Nanobody variants against an Actinomycetes YCII-related domain-containing protein

Target, a YCII-related domain-containing protein from Actinomycetes (possibly one domain of it): MYLVQLSFLPSVEGREFPGDVREMLYSSARAEDGLEHVSVSEKPGADPVIGLFLLSPDLAGAERTAALLWGRAAERHPELADHQLFRAEVPLIDDGGDWPGEGV

Starting binder, a nanobody (VHH): QVQLVESGGGVVQPGRSLRLSCAASGFIDNIVLMGWYRQAPGKQRELVASIFVWTGLTNYADSVKGRFTISRDNSKNTMYLQMNSLKPEDTAVYYCATASKRRDGSGFDLKWGQGTQVTVSS

Backbone model:
């Protein structure tokens, strides 16, 4: 299982993410995506970081799947299209170690 | 920061059982996922089992299904791995791991324990 973080370019001032972005992502997922969970890291007044927990055979596949899933969600839900994806990446480990194949 | 302490590793004969424990402490309120990973010499670290904190949803590697059981004690923030019917190929360093939300909303933290050795041999 991989954790892939979605981060976004700064949005138009006052533009918030939809409160149901998790449901929008679940509804846009395909079975082959391996999406197990969506978690949202947020603070009032800031753009969120979205965590996707994906069952995938490798890291590059997980990151590609996450970006494609966001693209499908934004196509289906115009309120997401205003939030431009900056990165879809497995986060670095804070203790400086290599991440040898699994995101969690 | 979350702190992880593993215990329960050791040397056992094939077919025996071990129970691994992982105690999480520190800033634990935002933990989303807890799991066990293992790394054998010369191999990549692989998922063994994971549990989502709030849903209780579990995942297992195919190689351990039916033999290993992950569980969590919410009152102690402790995760367990019950390992039954151990095989020589289960020999590895086992790592406790967490994924948690950062308090400042800037993303997620991944944390690993120091690892505990499990050796299955005659």
């Amino acid at each position: 299982m991989y954790l892939v973080q979605l981060s976004f370019l700064p949005s138009v001032e006052g533009r918030e993410f939809p409160g149901d972005v998790r449901e929008m992502l679940y509804s846009s997922a395909r079975a082959e995506d391996g999406l197990e969970h969506v978690s949202v890291s947020e603070k009032p007044g800031a753009d969120p970081v979205i965590g996707l927990f994906l069952l995938s055979p490798d890291l590059a596949g997980a990151e590609r799947t996450a970006a494609l899933l966001w693209g499908r969600a934004a196509e289906r839900h115009p309120e997401l299209a205003d939030h431009q994806l900056f990165r879809a990446e497995v986060p670095l480990i804070d203790d400086g170690g290599d991440w040898p194949g699994e995101g969690v | 920061q979350v702190q992880l302490v593993e215990s329960g590793g050791g040397v056992v004969q094939p077919g025996r059982s071990l129970r691994l424990s992982c105690a999480a402490s520190g800033f634990i309120d935002n933990i989303v996922l807890m799991g066990w990973y293992r790394q054998a010499p010369g191999k990549q670290r692989e998922l063994v089992a994971s549990i989502f904190v709030w849903t209780g949803l579990t995942n297992y590697a195919d190689s351990v299904k039916g033999r290993f059981t992950i569980s969590r004690d919410n009152s102690k923030n402790t995760m367990y791995l019950q390992m039954n019917s151990l095989k020589p190929e289960d020999t590895a360093v086992y790592y406790c791991a967490t994924a948690s939300k950062r308090r400042d909303g800037s993303g997620f933290d991944l944390k690993w324990g120091q690892g505990t050795q499990v050796t299955v041999s005659s």

The site centres on the target's β-strands, where hydrophobic Leu3, Val49 and Phe53 sit among polar Gln5, Glu36, His37, Ser39 and Ser41. A helix, the N-terminus and a long C-terminal loop also contribute. Residues are numbered sequentially along each chain, not by an antibody scheme.

All structures and outcomes here are computed from models of the interface rather than measured. Each variant makes one swap in the parent, the best design up to that point.

If the binder undergoes Phe108→Tyr, its complex with the target is predicted to form much less readily. In CDR3, Phe108 rests against target Leu3, Gln5, Ser39, Ser41, Val49 and Gly51, with a backbone hydrogen bond to Gln5. The tyrosine variant cannot be placed reliably on the target, which suggests that this snug spot has no room for an added hydroxyl.

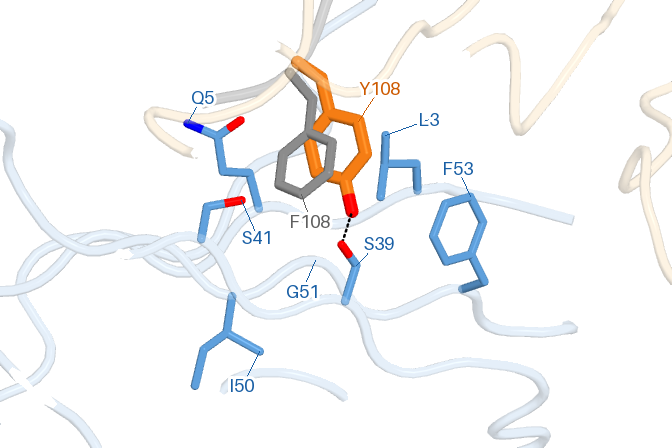
Phe108→Tyr, with the old side chain gray, the new one orange, and target residues including Leu3, Gln5 and Phe53 blue. Each close-up shows one of several predicted models, with close polar atoms joined by dashes; the text counts only contacts that most of the models share.

Binding with Trp54→Glu improves in the model. The CDR2 tryptophan has no consistent partner, whereas glutamate forms a salt bridge with Arg22 on the target's helix and leans on target His37. Binder Asn59 also gains a hydrogen bond to target Glu36. The charge pair is the likeliest source of the gain, and this variant becomes the parent.

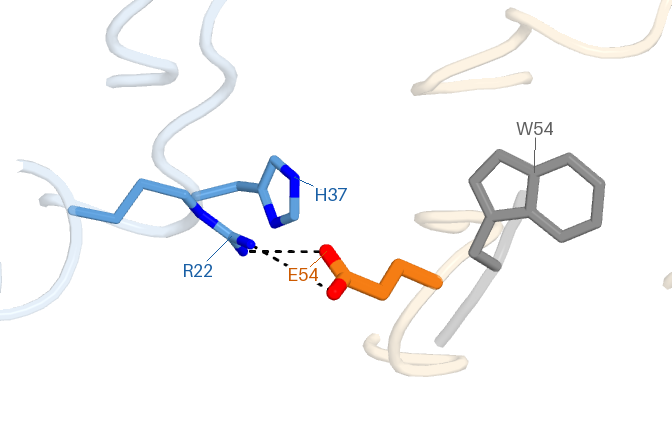
Trp54→Glu beside target Arg22 and His37.

Owing to Asn59→Asp, the complex is expected to weaken sharply. Asn59, in CDR2, touches target Met1 and hydrogen-bonds to Glu36, while the variant has no dependable binding position. Aspartate cannot donate a hydrogen bond as the amide does, and its charge probably repels Glu36.

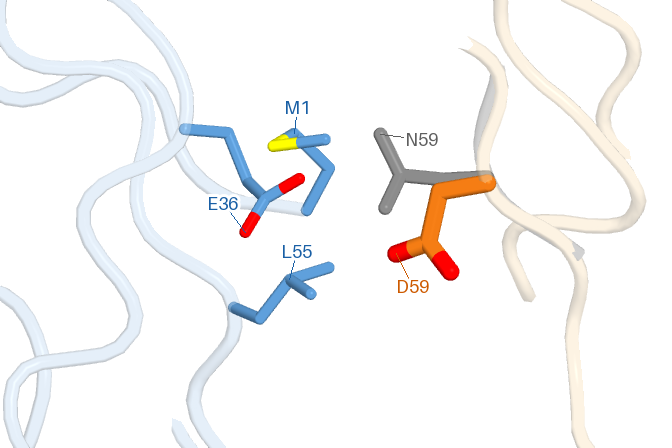
Asn59→Asp, laid onto the parent's pose, with target Met1, Glu36 and Leu55.

Predicted binding after Gly107→Tyr is far weaker. The CDR3 glycine makes a backbone hydrogen bond to target Ser41, and with tyrosine no convincing complex emerges. The loop may need glycine's small size or flexibility to approach the strand so closely.

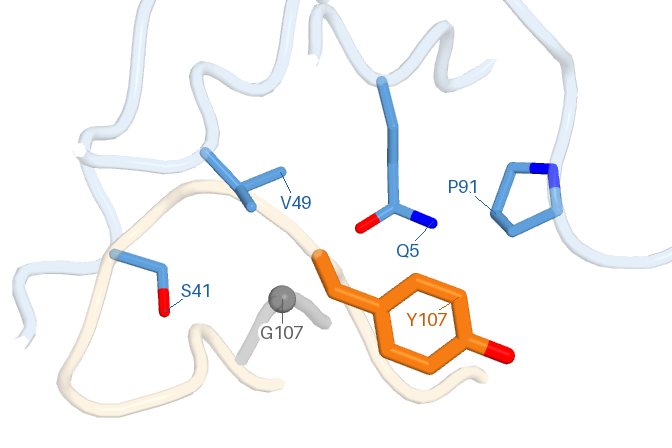
Gly107→Tyr, laid onto the parent's pose, with target Gln5, Ser41, Val49 and Pro91.

Adding Glu54→Lys to the binder should make modelled binding much weaker. The parent's glutamate pairs with target Arg22, so lysine would bring two positive charges together. That repulsion plausibly explains why the variant finds no settled position.

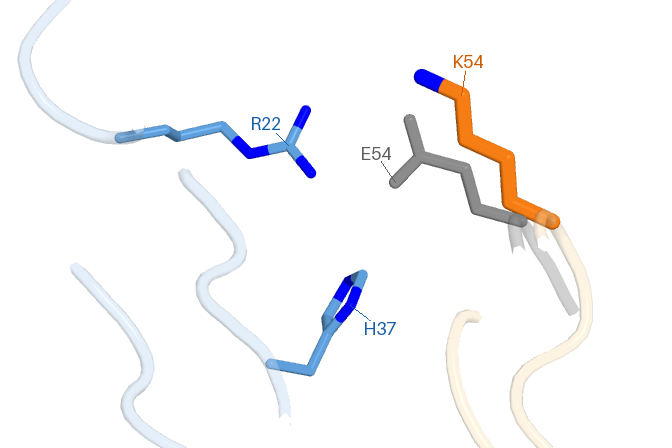
Glu54→Lys, laid onto the parent's pose, with target Arg22 and His37.

If the binder takes Asp109→Ser, the complex is predicted to form more readily. This CDR3 aspartate makes no lasting contact, but serine hydrogen-bonds to target Asp94. A small neutral hydroxyl likely suits that acidic loop, which also holds Asp95 and Asp98, better than another negative charge does. The new parent carries Glu54 and Ser109.

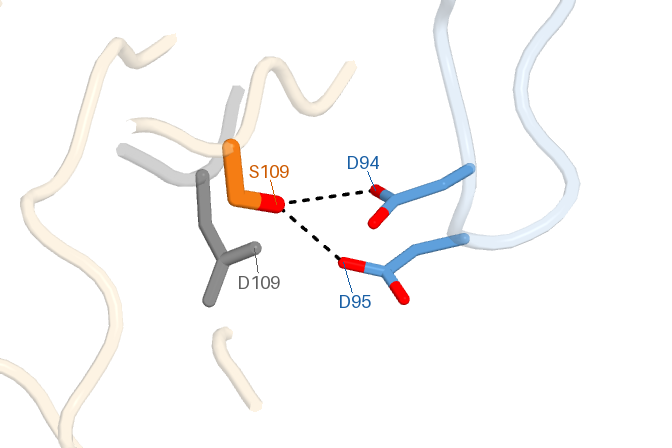
Asp109→Ser beside target Asp94 and Asp95.

Computed binding with Lys101→Ser worsens. Lys101, in CDR3, lies against target Ser41, whereas serine only grazes Ser39, Val40 and Ser41. Binder Gly105 loses its backbone hydrogen bond to Ser41, and binder Asn59 leaves target Met1. The long lysine side chain may help seat the loop along the strand.

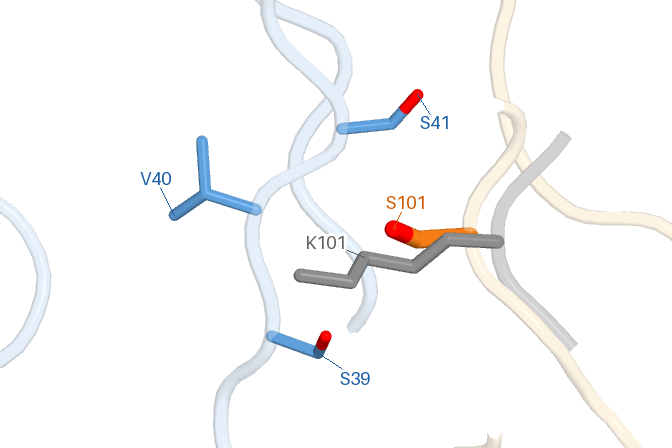
Lys101→Ser beside target Ser39, Val40 and Ser41.

Owing to Leu110→Asn, the modelled complex weakens greatly. The CDR3 leucine nestles against Pro91 and Trp99 of the target, and the asparagine variant yields no trustworthy arrangement. A polar amide is presumably a poor partner for those largely nonpolar rings.

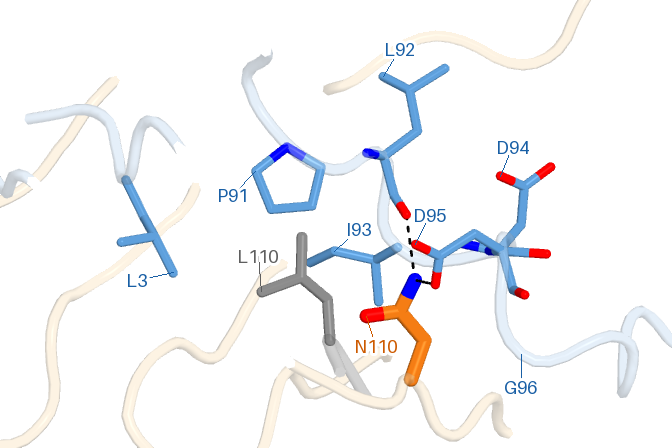
Leu110→Asn with target Leu3 and the stretch from Pro91 to Gly96.

Binding after Lys101→Glu is predicted to be weaker. Glutamate keeps the contact with target Ser41 and adds a hydrogen bond to Ser39, while binder Leu110 reaches target Ile93. However, binder Gly105 and Gly107 both lose their backbone hydrogen bonds to Ser41. Both replacements for Lys101 thus disturb the loop's backbone bonding, which seems to outweigh the new contacts here.

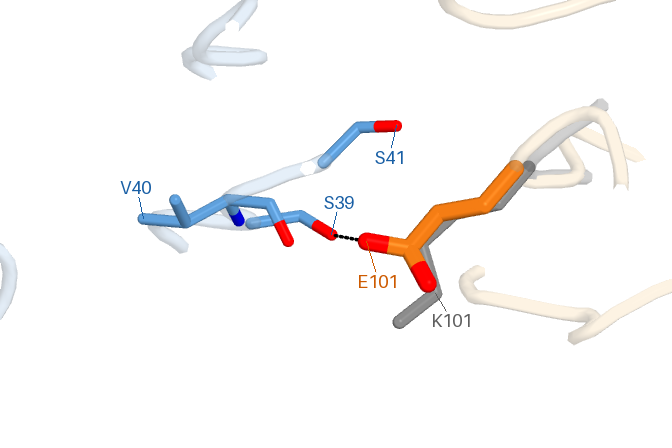
Lys101→Glu beside target Ser39, Val40 and Ser41.

Adding Ala99→Ile to the binder is expected to make binding tighter. Alanine, early in CDR3, touches only target Phe53. Isoleucine also reaches target Trp99 and Val104, apparently filling a hydrophobic space between the strands and the C-terminal loop, and binder framework residue Tyr37 meets target Pro100. The gain comes although binder Asn59, Gly105 and Leu110 lose their respective contacts with target Met1, Ser41 and Pro91. Ile99 joins Glu54 and Ser109 in the parent.

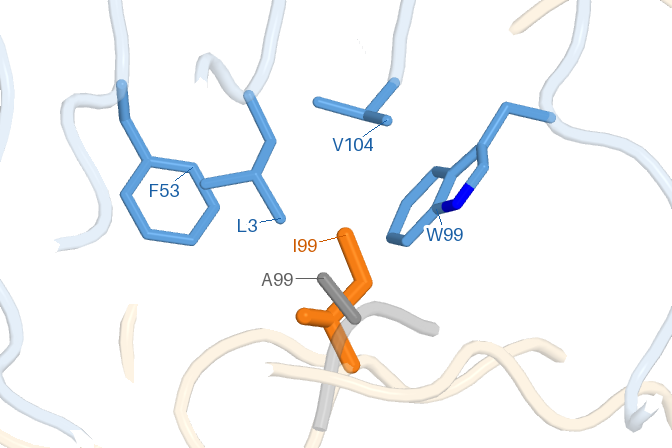
Ala99→Ile among target Leu3, Phe53, Trp99 and Val104.

If the binder undergoes Leu33→Asp, the complex is expected to form far less readily. In the current parent, this CDR1 leucine sits against target Val104. With aspartate the binder's placement becomes uncertain, probably because burying a charge against a hydrophobic surface is costly.

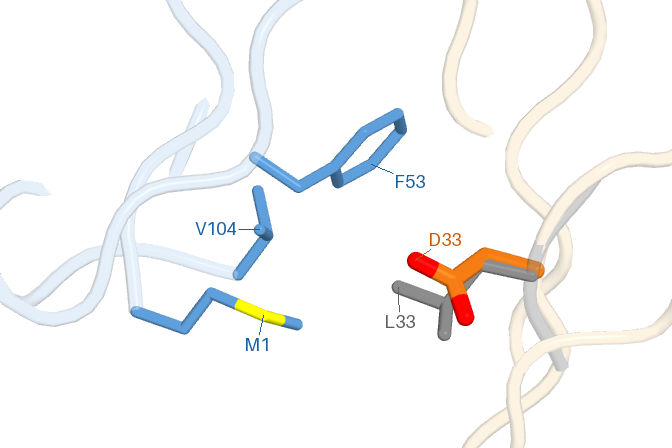
Leu33→Asp, laid onto the parent's pose, with target Met1, Phe53 and Val104.

Binding with Ser109→Asn worsens in the prediction. In this parent, Ser109 only brushes target Asp95 and Trp99, and asparagine keeps just the light touch on Asp95. Binder Tyr37 also parts from target Pro100. The larger side chain may shift the target's loop, though such faint contacts explain little.

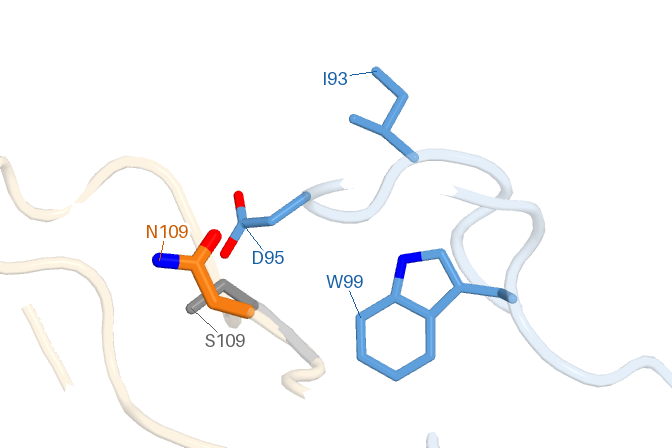
Ser109→Asn near target Ile93, Asp95 and Trp99.

Owing to Ile99→Trp, the predicted complex weakens severely. The new ring keeps target Phe53 and Trp99 and adds Leu3 and Pro91, but target Val104 loses contact with both this position and binder framework residue Leu47. Tryptophan appears too bulky for the space and may push the target's tail aside.

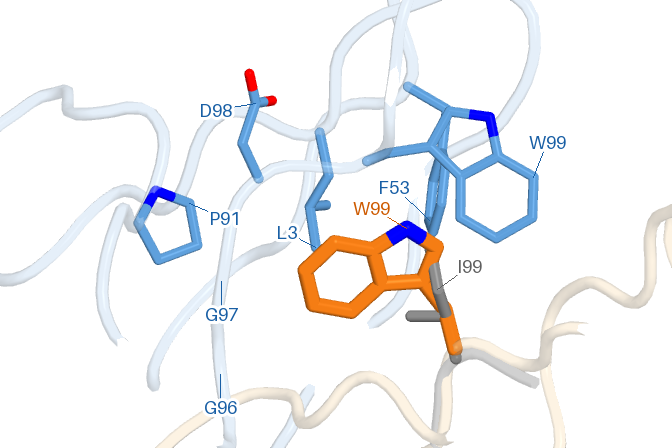
Ile99→Trp with target residues including Leu3, Phe53, Pro91 and Trp99.

Modelled binding after Glu54→Leu is much weaker. Leucine gives up the salt bridge to target Arg22 and the contact with His37, and finds no steady substitute. Since tryptophan, lysine and leucine all trail glutamate, negative charge seems to be what counts here.

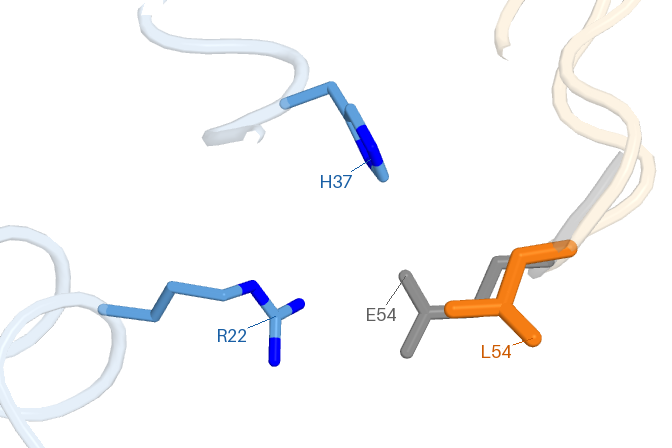
Glu54→Leu beside target Arg22 and His37.

Adding Thr55→Tyr to the binder should make computed binding far weaker. The CDR2 threonine just skims target His37, and tyrosine holds no stable contact. Binder Lys101 picks up target Val40, but binder Asn59 loses its hydrogen bond to target Glu36. The effect looks indirect, perhaps from the large ring unsettling CDR2.

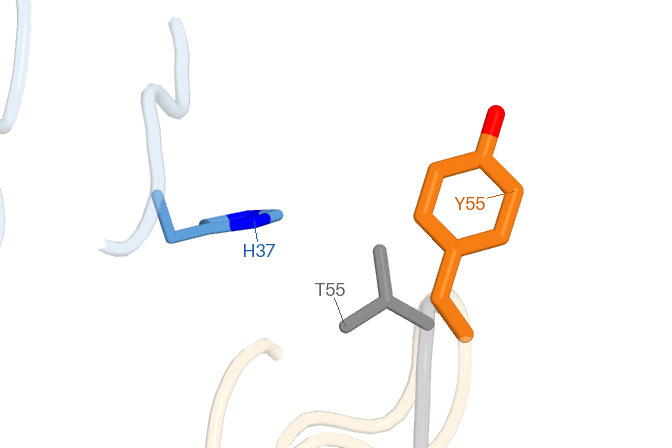
Thr55→Tyr near target His37.

If the binder takes Ile99→Thr, the complex is predicted to form less readily. Threonine retains target Phe53 but not Trp99 or Val104, and binder Tyr37 loses target Pro100. Although branched like isoleucine, it is probably too short and polar to fill the same space.

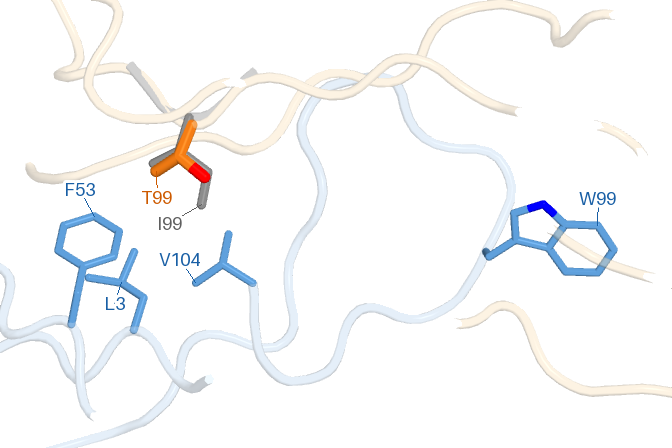
Ile99→Thr among target Leu3, Phe53, Trp99 and Val104.

The best design of the series, predicted to bind far better than the start and with a confidently modelled interface, carries Trp54→Glu + Ala99→Ile + Asp109→Ser: QVQLVESGGGVVQPGRSLRLSCAASGFIDNIVLMGWYRQAPGKQRELVASIFVETGLTNYADSVKGRFTISRDNSKNTMYLQMNSLKPEDTAVYYCATISKRRDGSGFSLKWGQGTQVTVSS

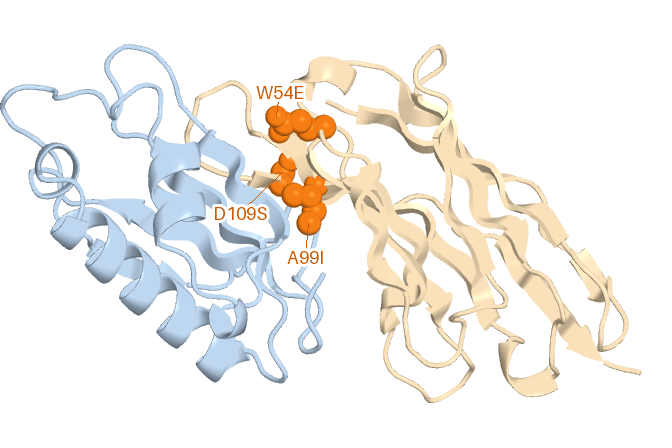
The whole final complex, with the target pale blue, the binder pale orange, and the side chains that differ from the start as orange spheres.

Against this target, the predictions favor a closely fitted hydrophobic centre. Binder Phe108 covers the strands, Leu110 meets target Trp99, and Leu33 meets target Val104. Binder position 99 does best with a medium-sized nonpolar side chain, as isoleucine outranks alanine, threonine and tryptophan. Binder Val32, Phe52 and Leu57 and framework residues Tyr37, Leu47 and Trp112 also make contact, but no variant tests them.

Around that centre, the models prefer matched polar partners: an acid at binder position 54 for target Arg22, a neutral amide at 59 for target Glu36, and a small uncharged serine at 109 beside the acidic loop. They also favor keeping binder Gly107 and Lys101 against target Ser41. The changes they disfavor are added polarity at binder positions 33, 108 and 110, large rings at 55, 99 and 107, and charges that face a like charge on the target.